The target is a MerR family transcriptional regulator from Actinomycetes.

Target sequence: MNSPYELSDDMPVYVISVAASLSGMHPQTLRGYERVGLVTPRRTTGGGRRYSMRDILTLREIQRLSQDEKINLEGIKRILDLERELERARLMAAQLHAELSILRNELESTRAVAARLAELRRSRTVDPAATLVPVRSSTRVTFWQAAGTPPQAAGTPSRQEDQRGAAE

Starting minibinder sequence: PPFPPGMTEEERAEFFAPDPWEEEYHPEAAGLMVRLVELALTADTPEKLAEFFRLGRSLLAEGYISREDYEDFRELAERRLRAAQ

All structures and outcomes described here were computed, and none has been checked by measurement.

## Position 30

When alanine 30 to lysine went into the binder, predicted affinity fell sharply. The alanine, in helix 2, had grazed the target's Ser21, and the mutant could not be placed reliably on the target. Perhaps a long, charged side chain did not fit. The starting design remained the template, the best so far and the basis for the next mutant.

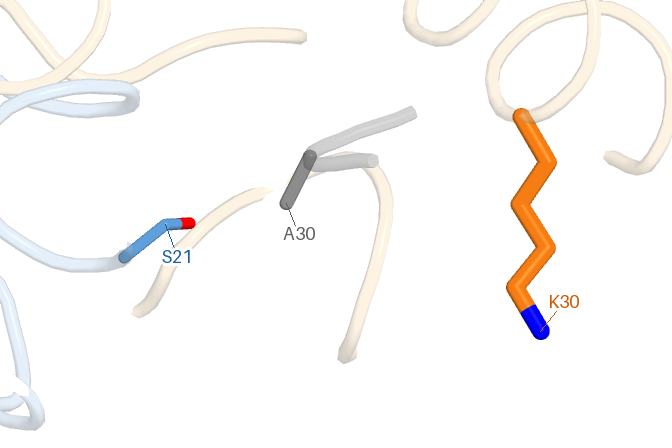
Alanine 30 (gray) to lysine (orange), overlaid on the template's pose, with target Ser21 (blue). Only one of the repeated predictions is pictured each time, with dashes for its possible hydrogen bonds; the text goes by what most predictions agree on, which may be fewer bonds.

## Position 21

Tryptophan 21 to aspartate was tried, and modelled binding rose greatly. The loop tryptophan had only skimmed the target's Arg43, Gly47 and Arg49, whereas aspartate formed a salt bridge with Arg43. A small acid probably suited this basic patch better than a bulky ring. This mutant became the template.

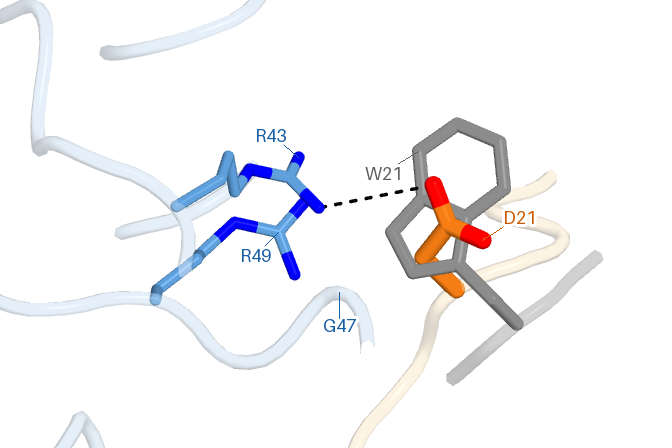
Tryptophan 21 to aspartate, with target Arg43, Gly47 and Arg49.

## Position 11

Computed against the template, glutamate 11 to methionine was neutral for binding. The glutamate, in helix 1, had rested on the target's Leu73, which methionine hardly reached, so that packing seemed dispensable. Glutamate stayed.

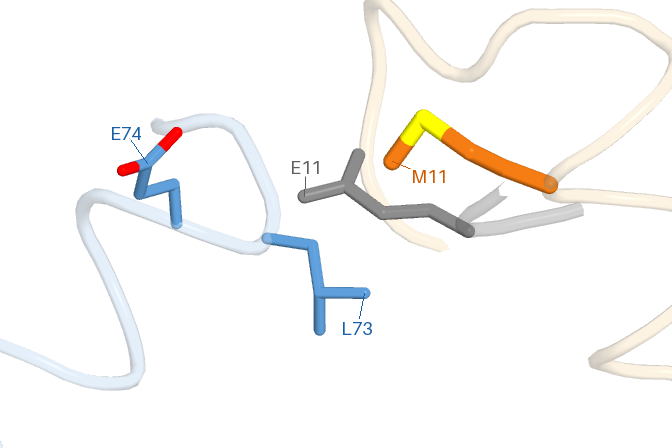
Glutamate 11 to methionine, with target Leu73 and Glu74.

## Position 17

Carrying alanine 17 to aspartate, the binder was predicted to bind far more weakly than the template. This loop position lost its backbone hydrogen bond to the target's Arg35, and binder Glu11 came close to the like-charged target Glu74. Aspartate may have shifted the loop, and it was dropped.

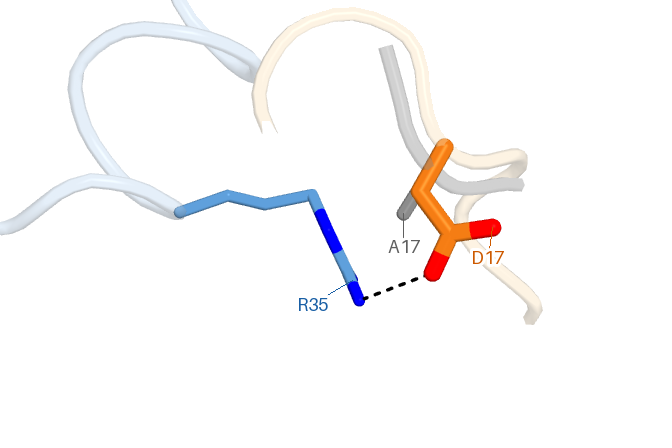
Alanine 17 to aspartate, with target Arg35.

## Position 2

Proline 2 to asparagine left the binder's predicted hold about as it was. Both residues merely brushed the target's Thr29, Tyr33, Gln63 and Gln67, with asparagine also grazing Gly24. Such light contacts probably mattered little, and the template was unchanged.

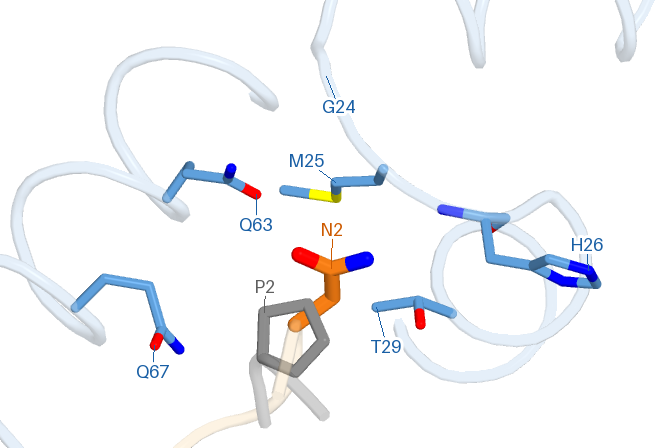
Proline 2 to asparagine, with target Gly24, Thr29, Gln63 and Gln67.

## Position 11 again

Putting glutamate 11 to proline into the binder lowered predicted affinity steeply. Glutamate had lain against the target's Leu73, but no dependable arrangement of the mutant complex emerged. Since methionine was tolerated, the likely cause was proline disturbing helix 1, rather than the loss of charge. It was discarded.

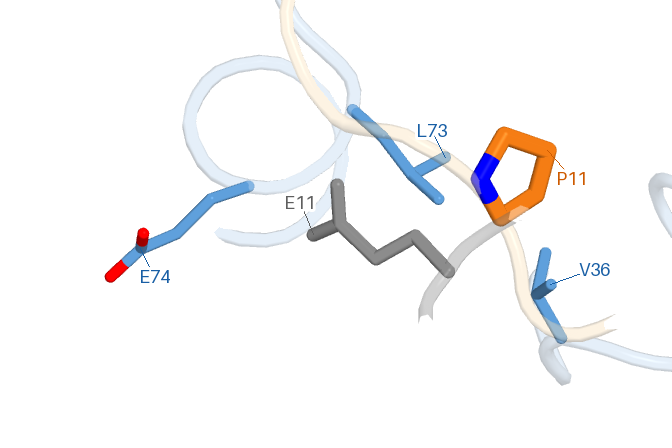
Glutamate 11 to proline, overlaid on the template's pose, with target Val36, Leu73 and Glu74.

## Position 17 again

Alanine 17 to glutamine was tried, and modelled binding held steady. Unlike aspartate, glutamine preserved this position's backbone hydrogen bond to the target's Arg35, although binder Glu14 lost its own. There was apparently room for a longer, neutral side chain, but no advantage, and alanine stayed.

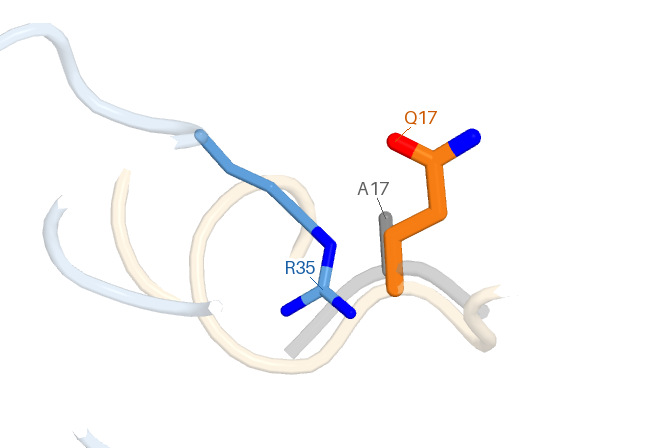
Alanine 17 to glutamine, with target Arg35.

## Position 80

The computed effect of arginine 80 to glutamate on binding was flat. This helix 4 residue traded a glancing contact with the target's Ser3 for one with Tyr5. It seemed too peripheral for its charge to matter, and the substitution was not kept.

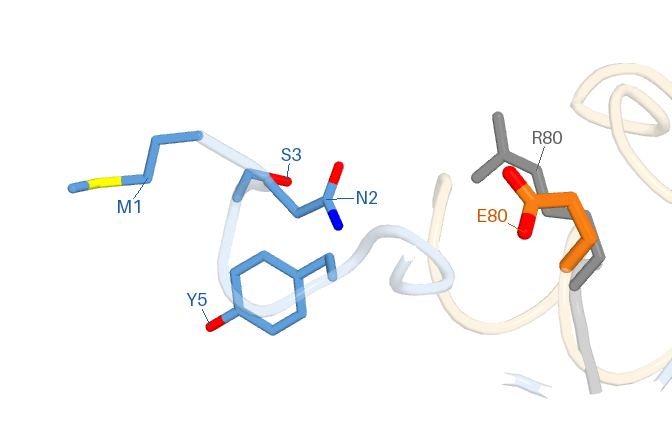
Arginine 80 to glutamate, with target Ser3 and Tyr5.

## Position 4

With proline 4 to histidine, the predicted interaction roughly matched the template's. The loop proline had nestled among the target's Tyr33, Asn72, Leu73 and Ile76. Histidine still packed against Tyr33 and Leu73 and hydrogen-bonded to Tyr33 and Ser66, but binder Phe3 and Glu14 lost backbone hydrogen bonds. Gains and losses may have cancelled, and proline stayed.

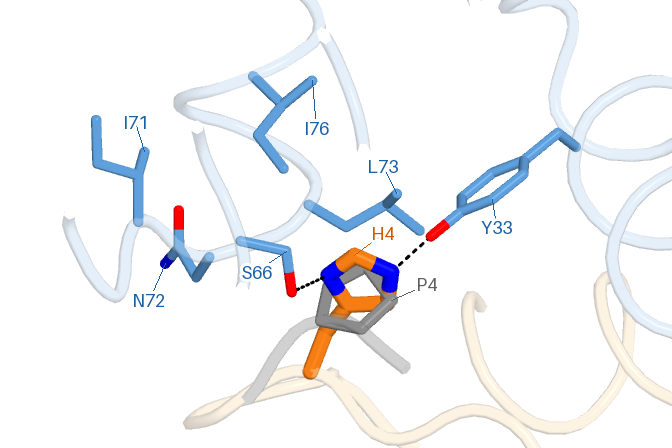
Proline 4 to histidine, with target Tyr33, Ser66, Asn72, Leu73 and Ile76.

## Position 22

Glutamate 22 to tyrosine left the binder's predicted hold looser. Both side chains lay against the target's Arg31, but only glutamate could form a salt bridge with it. Its loop neighbour, binder Glu23, also lost its bridge to that arginine. Packing apparently could not replace charge pairing, so glutamate was retained.

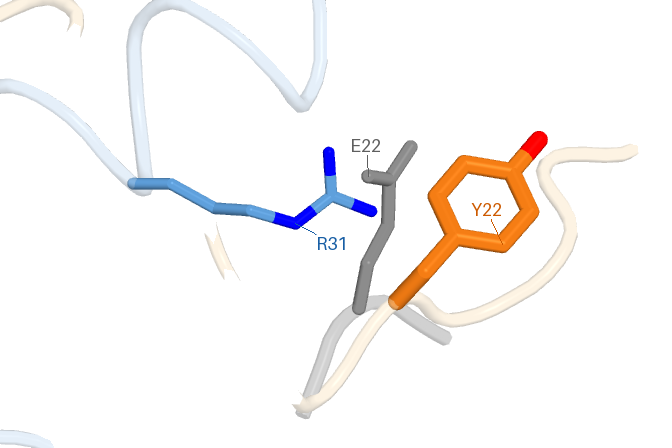
Glutamate 22 to tyrosine, with target Arg31.

## Position 83

When alanine 83 to valine was introduced, predicted affinity held. The alanine, in helix 4, had packed against the target's Tyr5, while valine made no lasting contact. That packing probably contributed little, and the template stood.

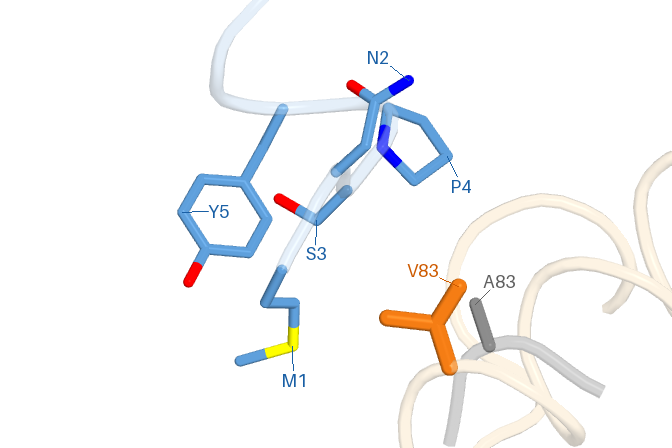
Alanine 83 to valine, with target Met1 through Tyr5.

## Position 73

Phenylalanine 73 to tyrosine was tried, and modelled binding rose. The phenylalanine, in helix 4, had sat against the target's Val15. Tyrosine packed against both Val13 and Val15 and hydrogen-bonded to their backbone, while binder Asp69 also settled against Val15. The added hydroxyl likely satisfied exposed backbone groups without sacrificing the ring's packing. This mutant, which also carried Asp21, became the template.

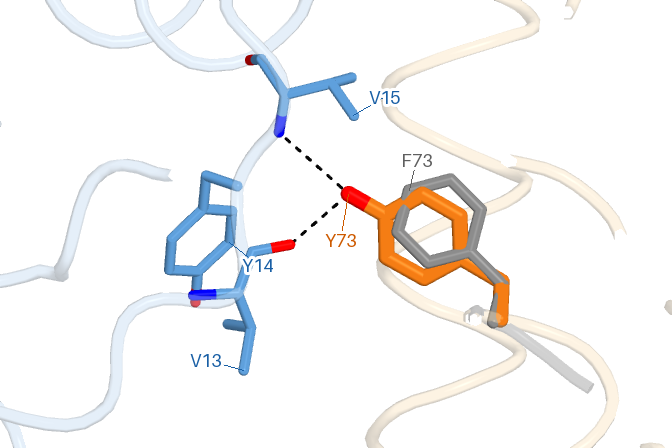
Phenylalanine 73 to tyrosine, with target Val13, Tyr14 and Val15.

## Position 41

Computed against the new template, leucine 41 to methionine made little difference to binding. The leucine, in helix 2, had contacted the target's Leu7, Val13 and Tyr14. Methionine kept Val13 and Tyr14, apparently enough for this hydrophobic patch, but was not carried forward.

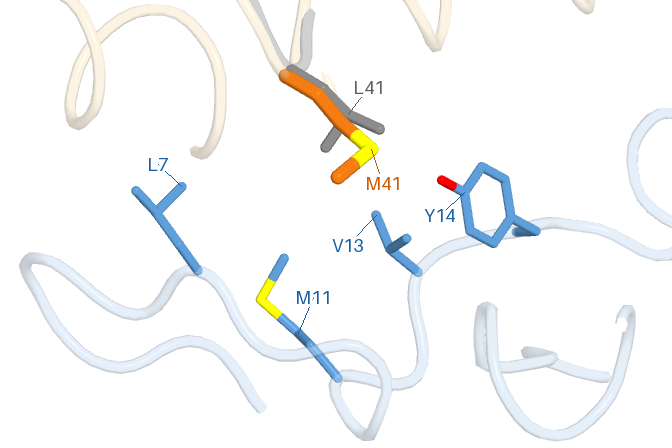
Leucine 41 to methionine, with target Leu7, Met11, Val13 and Tyr14.

## Position 17 revisited

Bearing alanine 17 to threonine, the binder was predicted to bind about as well as the template. The backbone hydrogen bond to the target's Arg35 survived, as it had with glutamine, suggesting that this bond mattered more than side-chain size. Alanine remained.

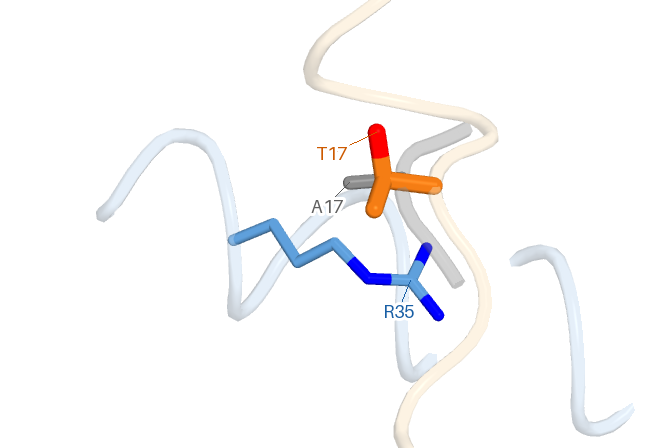
Alanine 17 to threonine, with target Arg35.

## Position 14

Glutamate 14 to arginine left the predicted grip essentially unchanged. Either residue leaned from helix 1 onto the target's Arg35 and Val36, so the contact probably depended more on the side chain's carbon stem than on its charge. The substitution was not adopted.

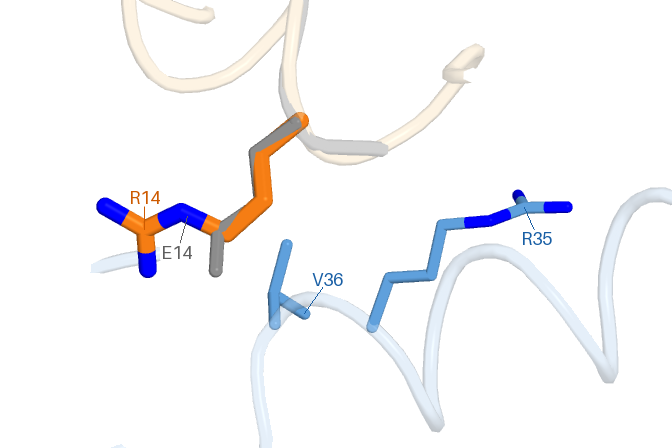
Glutamate 14 to arginine, with target Arg35 and Val36.

## Position 15

When phenylalanine 15 to tryptophan went in, predicted affinity stayed level. Both rings, in helix 1, covered the target's Thr29, Gly32, Tyr33 and Val36, and the backbone hydrogen bond to Arg35 persisted. The larger ring found no new partners, and phenylalanine was kept.

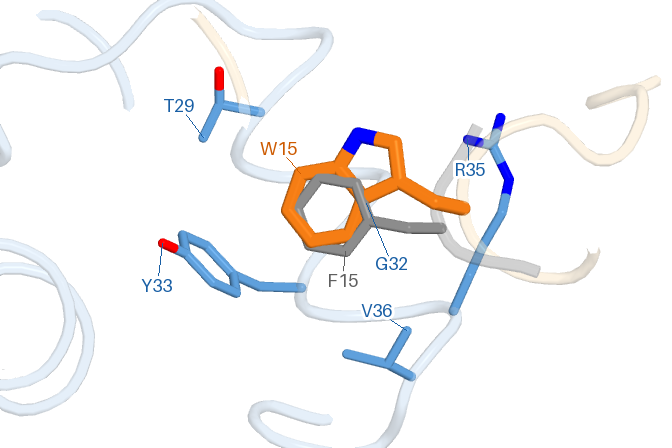
Phenylalanine 15 to tryptophan, with target Thr29, Gly32, Tyr33, Arg35 and Val36.

## What the predictions favored

The best design combined tryptophan 21 to aspartate with phenylalanine 73 to tyrosine. It was predicted to bind far better than the start, with a confidently modelled interface.

Final sequence: PPFPPGMTEEERAEFFAPDPDEEEYHPEAAGLMVRLVELALTADTPEKLAEFFRLGRSLLAEGYISREDYEDYRELAERRLRAAQ

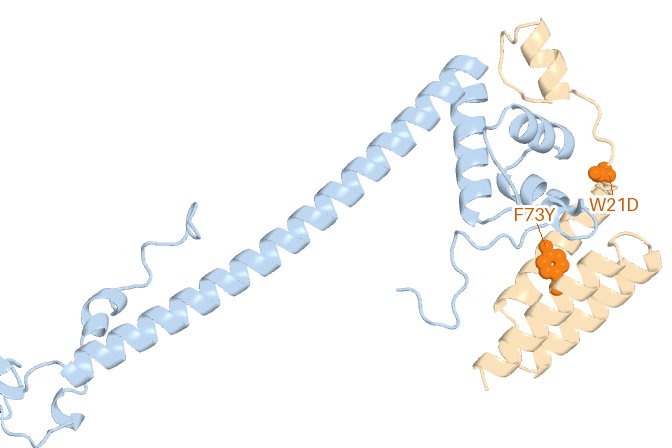
The final complex, with the target pale blue, the binder pale orange, and binder Asp21 and Tyr73 as orange spheres.

The predictions favored an acidic binder loop facing the target's arginines, with Asp21 placed for Arg43, and Asp19, Glu22 and Glu23 engaging Arg31 and Arg49. In helix 4, they favored tyrosine at position 73, able both to pack and to hydrogen-bond at the target's Val13 and Val15.

Hydrophobic packing supplied much of the rest. Binder position 15 accepted either aromatic tried against the target's Tyr33 and Val36, position 41 took leucine or methionine against Val13 and Tyr14, and position 4 took proline or histidine against Tyr33 and Leu73. Binder Tyr25, Val34, Val37 and Asp72 also lay in the interface but were never varied.

The substitutions to avoid, by these predictions, were large aromatics in place of the acids at binder positions 21 and 22, lysine at 30, proline at 11, and aspartate at 17, where the neutral residues tried all preserved the backbone hydrogen bond to the target's Arg35.